Client: The target is a DUF4258 domain-containing protein from Cyanophyceae.

Target sequence: MDFILSKHAADELNKAGRSQIKQEWIHRTLTTPEYLDQDNRTNTIRVWKRIPEFGNRALRVVYNPDTEPITVVTVFFDRGYKR

Starting nanobody, numbered sequentially along the chain: EVQLVESGGGLVQPGGSLRLSCAASGFTFTSGSAIHWVRRAPGKGEELVARLIVIHGDTYYADSVKGRFTISADISKNTAYLQMNSLRVEDTAVYYCARRVGMGGSLTDTSAFTHWGQGTLVTVSS

In silico complex, binder last:
């Protein structure tokens, strides 16, 4: 259940004084995703979940499963998700 | 200290089944770690056989074992398993469970694994 942010992910969230992404949404998306896909090129897992309290927008979380705790590499709302 | 201990290997006839175990200590599977089964056939290189991401239950299988092998875990025992069915002579190998630390690289690149068990021998022969 624990995760850490990569430097890239942390920087993106900090730059986002305009980002409205809450840590609880990241946790929710990691633990109960609606859709999951593997990226064999980068050894990462991509998960998506709609966030009801934020316009039902789809949050996409990309993480490295081979670290302890897992490392979140990228987080953003993905307008391309149509499920 | 991180330790991985494999067990359950042995001699089995073609078409038979075995269940391998990997008992972990020094970390817990509930932290979201992935567990891998890797095999090394005599005189051959290493092959990633299966991966389990415990938090999601997501799995990867090598094409050579899909439909025959199943990876799983029992969180309460901090133990991962590999159920091997319909075994073939070419499945003969030493089987290791392994972890990697760090990001990047190919899913199947075993040189990135940092913690290995001692291995358990599986021999499939009539």
């Amino acid at each position: 259940m624990d995760f850490i942010l990569s430097k890239h992910a942390a920087d993106e969230l900090n730059k986002a004084g305009r980002s409205q992404i809450k840590q609880e949404w990241i946790h929710r998306t990691l633990t109960t995703p609606e859709y999951l896909d593997q990226d064999n090129r980068t050894n990462t897992i991509r998960v998506w979940k709609r966030i009801p309290e934020f316009g039902n927008r789809a949050l996409r979380v990309v993480y490295n499963p081979d670290t302890e705790p897992i490392t979140v590499v990228t987080v953003f709302f993905d307008r391309g998700y149509k499920r | 200290e991180v330790q991985l201990v494999e067990s359950g290997g042995g001699l089995v006839q073609p078409g038979g089944s075995l269940r391998l175990s990997c008992a972990a200590s020094g970390f817990t599977f509930t932290s979201g770690s992935a567990i891998h089964w890797v095999r090394r056939a005599p005189g051959k290189g290493e092959e990633l056989v299966a991966r389990l991401i415990v938090i999601h239950g997501d799995t990867y299988y090598a094409d050579s074992v899909k439909g025959r092998f199943t990876i799983s875990a029992d969180i309460s025992k901090n133990t991962a398993y590999l159920q091997m069915n319909s075994l073939r002579v070419e499945d003969t190998a030493v089987y290791y469970c392994a972890r990697r630390v760090g990001m990047g690289g190919s899913l199947t690149d075993t040189s990135a694994f940092t913690h290995w068990g001692q291995g358990t021998l599986v021999t499939v022969s009539s």

Consultant: All the structures and outcomes here come from computation, and none from experiment.

Client: The first step swaps the binder's glycine 32 to glutamate, in CDR1. What happens?

Consultant: The starting design has no reliable pose on the target, so Gly32 has no partners to name. The swap is predicted to be harmful. The pose stays uncertain, leaving no structural explanation.

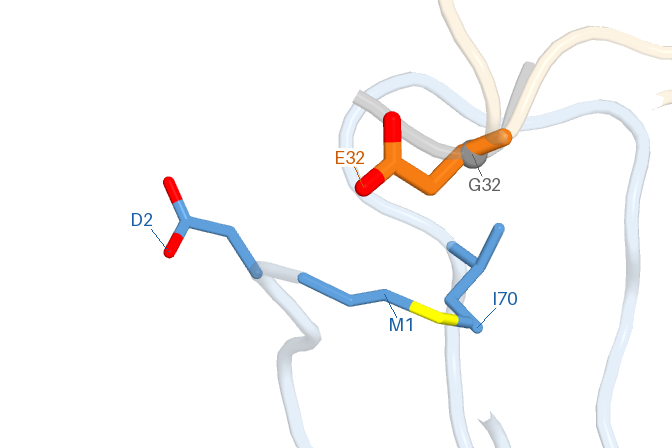
Glycine 32 to glutamate near target Met1, Asp2 and Ile70, with the old residue gray, the new one orange and the target's residues blue. In every panel, a dashed line is a polar contact in that particular model; the discussion ignores those that don't recur across predictions.

Client: What about histidine 56 to valine, in CDR2?

Consultant: His56 likewise has no dependable contacts. Valine is predicted to be harmful, and the binder's placement remains unresolved.

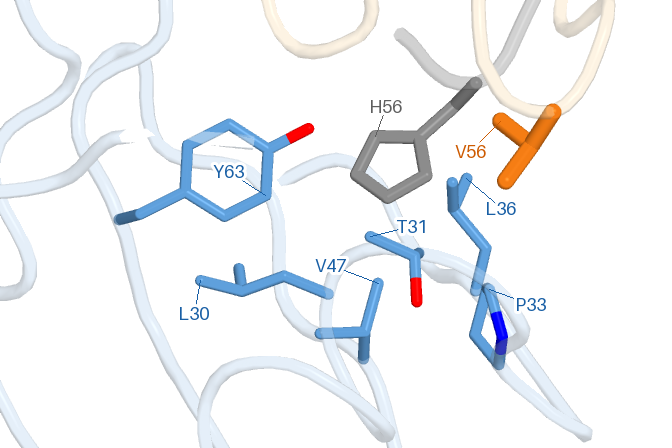
Histidine 56 to valine, with target Pro33, Leu36 and Tyr63.

Client: And glycine 105 to leucine, in CDR3?

Consultant: What Gly105 touches is unknown. This swap is predicted to be harmful too, with no trustworthy pose to show why.

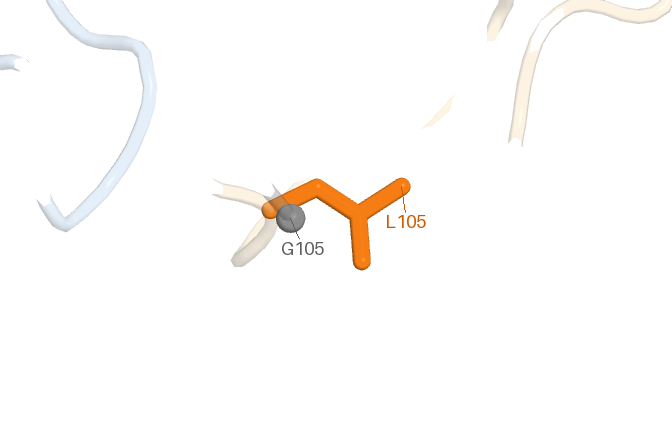
Glycine 105 to leucine, with no target residue near enough to draw.

Client: How does methionine 103 to glycine fare, in the same loop?

Consultant: Met103 has no assignable partner. Removing its side chain is predicted to be harmless but brings no gain, and the pose is still unsettled. The starting design remains the running best.

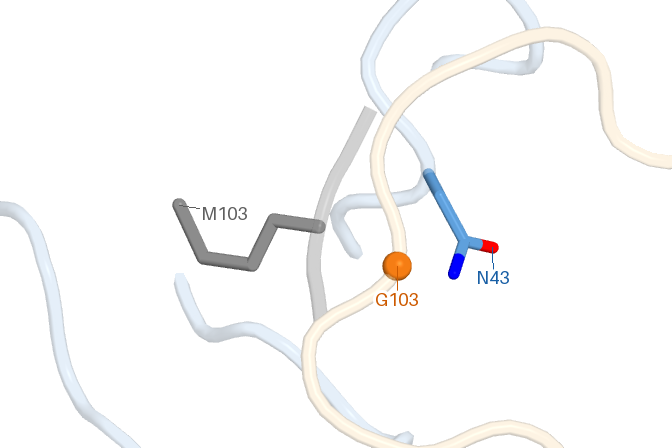
Methionine 103 to glycine in an overlay, with target Asn43.

Client: What does aspartate 58 to leucine do, in CDR2?

Consultant: Asp58 cannot be placed against the target either. The swap is predicted to be very helpful and becomes the running best. The binder now takes a definite pose, with Leu58 against the target's strand residues Leu36 and Ile45. That hydrophobic patch probably suits leucine much better than a carboxylate, which is costly to take out of water.

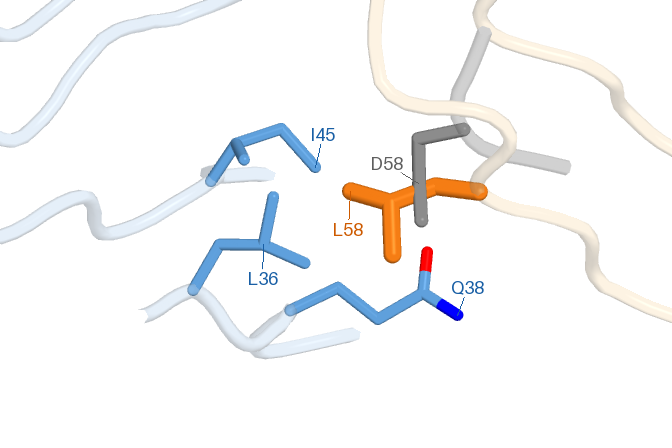
Aspartate 58 to leucine, with target Leu36, Gln38 and Ile45.

Client: With Leu58 in place, what comes of glycine 32 to glutamate?

Consultant: Gly32 only grazes the target's Met1, Tyr63, Pro65 and Ile70. Here glutamate is predicted to be very helpful, and it joins the running best. Glu32 rests against Met1, although hydrogen bonds disappear between binder Ser33 and target Glu68, and between the backbones of binder Ala34 and target Pro65. Added packing may contribute, but the contacts hardly explain so large a gain. The same swap is unfavorable in the starting design, so it seems to need the pose that comes with Leu58.

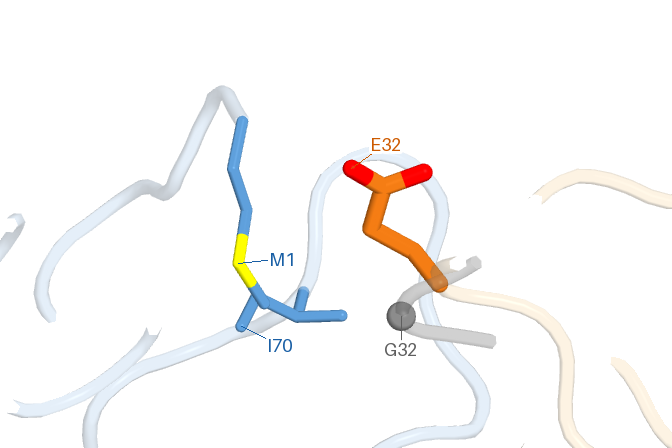
Glycine 32 to glutamate, with target Met1 and Ile70.

Client: What about isoleucine 53 to leucine, in CDR2?

Consultant: Ile53 lies against the target's Ile45 and Pro65. The swap is predicted to be harmful. Leu53 keeps Ile45 but loses Pro65, while binder Leu107 picks up target Asn43. Moving the side chain's branch point probably worsens the fit, even with size and hydrophobicity preserved.

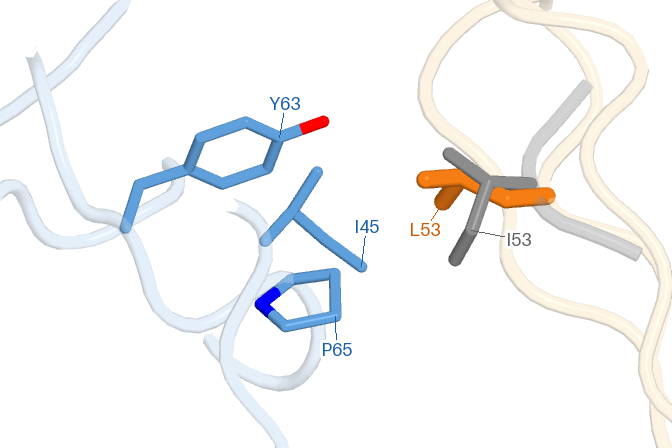
Isoleucine 53 to leucine, with target Ile45, Tyr63 and Pro65.

Client: And alanine 34 to tyrosine, in CDR1?

Consultant: Ala34 sits against the target's Pro65. Tyrosine is predicted to be very harmful, and the binder no longer has a reliable pose. A space that suits a methyl group likely cannot take an aromatic ring.

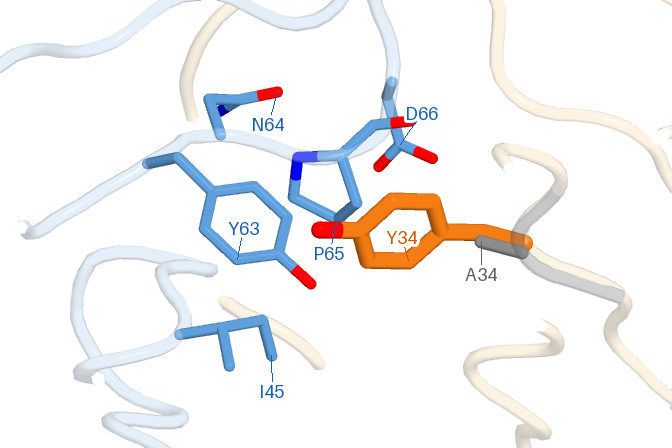
Alanine 34 to tyrosine in an overlay, with target Tyr63, Pro65 and Asp66.

Client: The next step takes arginine 51 to methionine, in CDR2. How does it go?

Consultant: Arg51 hydrogen-bonds to the target's Gln38 and Asn43. Replacing it is predicted to be very harmful, and the placement becomes uncertain. Methionine is long and flexible but cannot donate hydrogen bonds to those amides, which may be the cause.

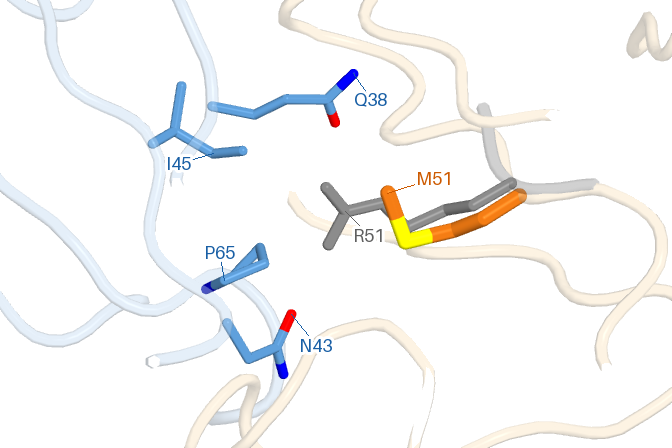
Arginine 51 to methionine in an overlay, with target Gln38 and Asn43.

Client: What of serine 106 to aspartate, in CDR3?

Consultant: Ser106 leans on the target's Arg41. Aspartate is predicted to be very harmful. Asp106 makes a main-chain hydrogen bond with Arg41's backbone, but no salt bridge appears despite the opposite charges. The contacts leave the size of the loss unexplained.

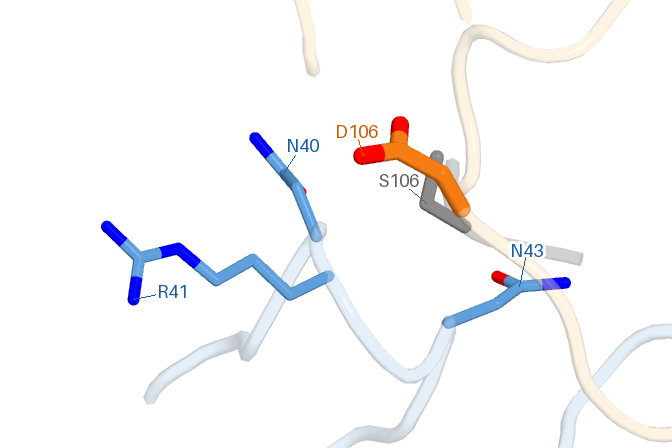
Serine 106 to aspartate, with target Asn40, Arg41 and Asn43.

Client: And next door, leucine 107 to asparagine?

Consultant: Leu107 nestles against the target's Asn40, and their backbones share a hydrogen bond. This step is predicted to be very harmful, leaving no dependable pose. Asparagine could make the same backbone bond, so leucine's nonpolar packing may be what holds this stretch in place.

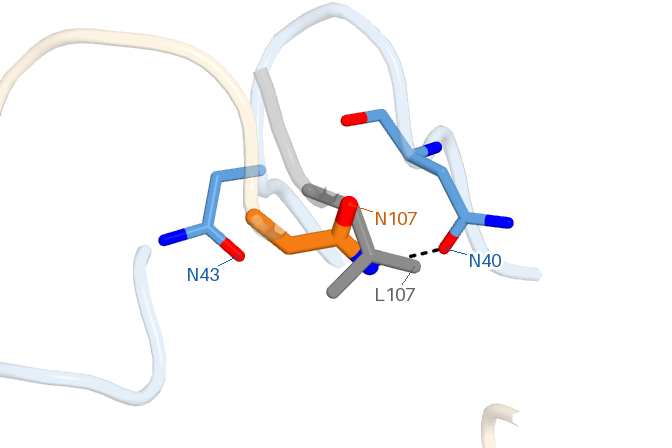
Leucine 107 to asparagine, with target Asn40 and Asn43.

Client: How about histidine 56 to phenylalanine?

Consultant: In the running best, His56 touches the target's Pro33, Leu36 and Tyr63, and hydrogen-bonds to Tyr63 and the backbone of Leu30. Phenylalanine is predicted to be very harmful, and the pose becomes doubtful. It offers a ring without histidine's nitrogens, which suggests that the polar bonds matter.

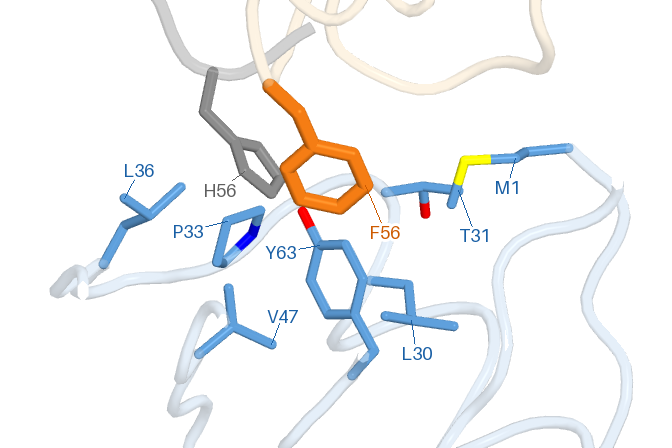
Histidine 56 to phenylalanine, with target Leu30, Pro33, Leu36 and Tyr63.

Client: What does serine 33 to arginine do, in CDR1?

Consultant: Ser33 has no lasting contact with the target at this point. Arginine is predicted to be helpful and is carried forward with Glu32 and Leu58. Arg33 lies along the target's Glu68 and forms a salt bridge with it. Binder Glu32 gains target Ile70, and binder Ala34 regains its backbone bond to target Pro65, while binder Ile55 and Tyr60 let go of target Met1 and Asn40, respectively. The long, positive side chain plausibly anchors CDR1 to this acidic loop.

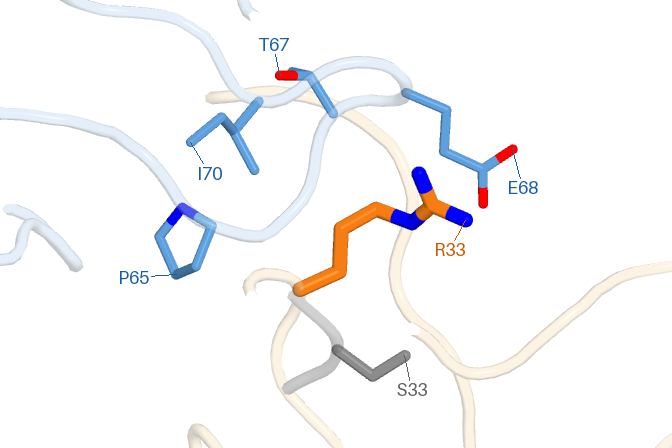
Serine 33 to arginine, with target Pro65, Glu68 and Ile70.

Client: And histidine 56 to methionine?

Consultant: His56 still touches the target's Pro33, Leu36 and Tyr63, with a hydrogen bond to Tyr63. The swap is predicted to be very harmful. Met56 contacts target Pro33, Glu34, Tyr35 and Leu36 but leaves Tyr63. Binder Glu32 picks up that tyrosine and binder Arg33 bonds to the backbone of target Thr67, yet binder Ile55 and Leu58 lose target Thr31 and Ile45, respectively. Like valine and phenylalanine, methionine cannot reproduce histidine's hydrogen bonding, which may help position CDR2.

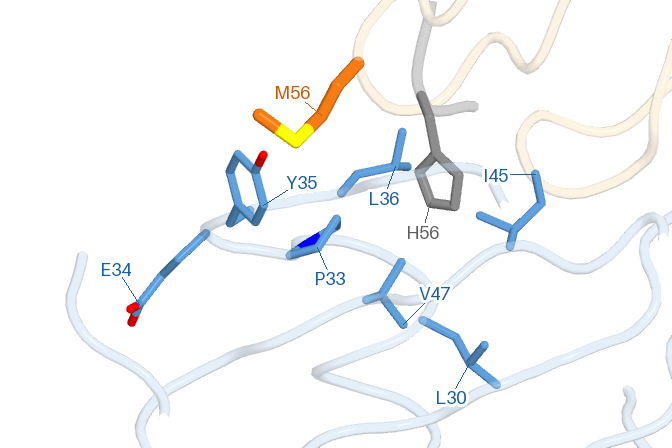
Histidine 56 to methionine, with target Pro33, Glu34, Tyr35 and Leu36.

Client: What happens with arginine 33 to lysine?

Consultant: Arg33 has its packing and salt bridge with the target's Glu68. Lysine is predicted to be harmful, so arginine stays. Lys33 keeps both interactions, so the contacts do not explain the difference. Arginine's broad, flat tip may simply pair better with a carboxylate.

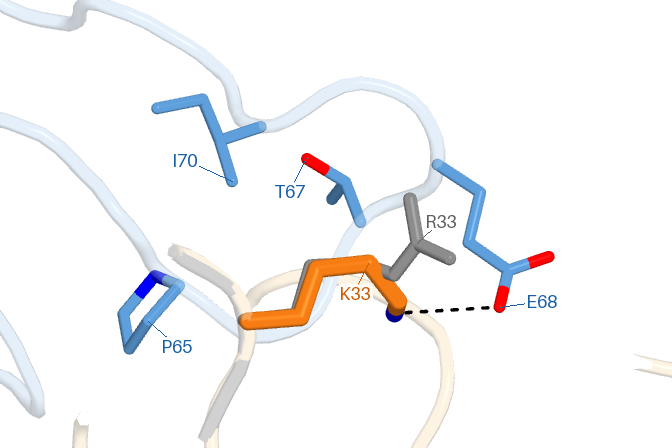
Arginine 33 to lysine, with target Thr67, Glu68 and Ile70.

Client: With Arg33 present, how does isoleucine 53 to leucine fare?

Consultant: Ile53 again lies against the target's Ile45 and Pro65. This time leucine is predicted to be very harmful. Leu53 keeps both partners, and binder Ile55 and Met103 gain target Met1 and Thr67, respectively. However, binder Ala34 loses its packing and backbone bond with Pro65, and binder Glu32 loses target Ile70. Both steps with this swap cost a contact with Pro65, suggesting that isoleucine's shape helps seat that target loop.

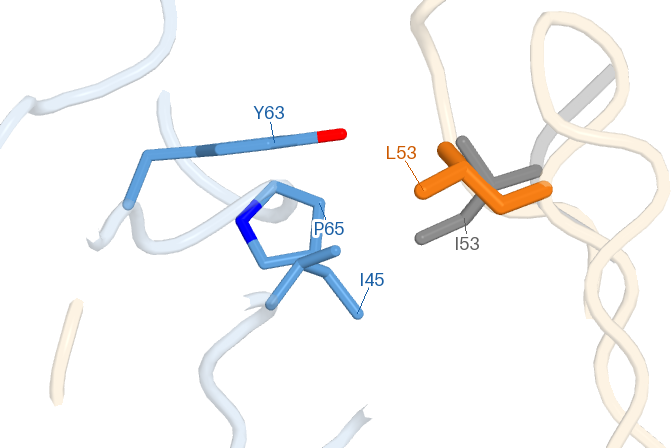
Isoleucine 53 to leucine, beside target Ile45, Tyr63 and Pro65.

Client: Which design comes out best overall?

Consultant: The one combining aspartate 58 to leucine, glycine 32 to glutamate and serine 33 to arginine. It is predicted to be far better than the start, with a confidently modelled interface.

Final sequence: EVQLVESGGGLVQPGGSLRLSCAASGFTFTSERAIHWVRRAPGKGEELVARLIVIHGLTYYADSVKGRFTISADISKNTAYLQMNSLRVEDTAVYYCARRVGMGGSLTDTSAFTHWGQGTLVTVSS

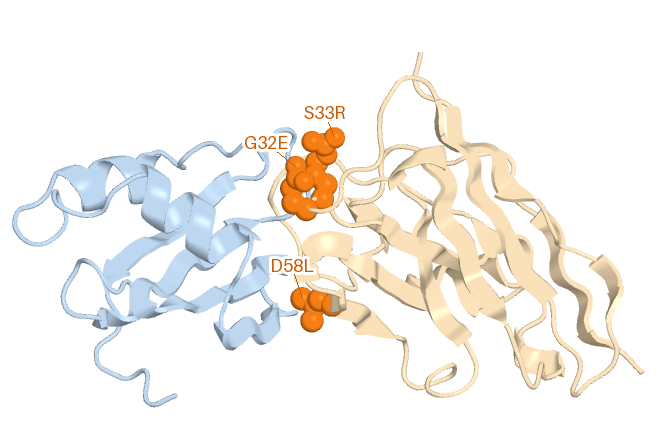
The whole final complex, with the target pale blue, the binder pale orange and the side chains that differ from the start as orange spheres.

Client: So what does this target want from a binder?

Consultant: The predictions favor hydrophobic side chains of the right shape over the target's Leu36, Ile45 and Pro65: leucine at binder position 58, isoleucine at 53 and a small alanine at 34. Once Leu58 is present, they favor glutamate at 32, against target Met1 and Ile70.

Around that patch, they favor hydrogen bonds from binder His56 to target Tyr63, and from binder Arg51 to target Gln38 and Asn43. Binder Ser106 and Leu107 are best kept against target Arg41 and Asn40. The target's acidic loop suits arginine: binder Arg33 and Arg99 pair with its Glu68, and binder Arg100 with its Asp66, though only position 33 is tested by a swap.

They argue against aspartate at binder positions 58 or 106, a bulky ring at 34, nonpolar replacements at 51 or 56, and asparagine at 107. Even close substitutes, leucine at 53 and lysine at 33, are predicted to be harmful.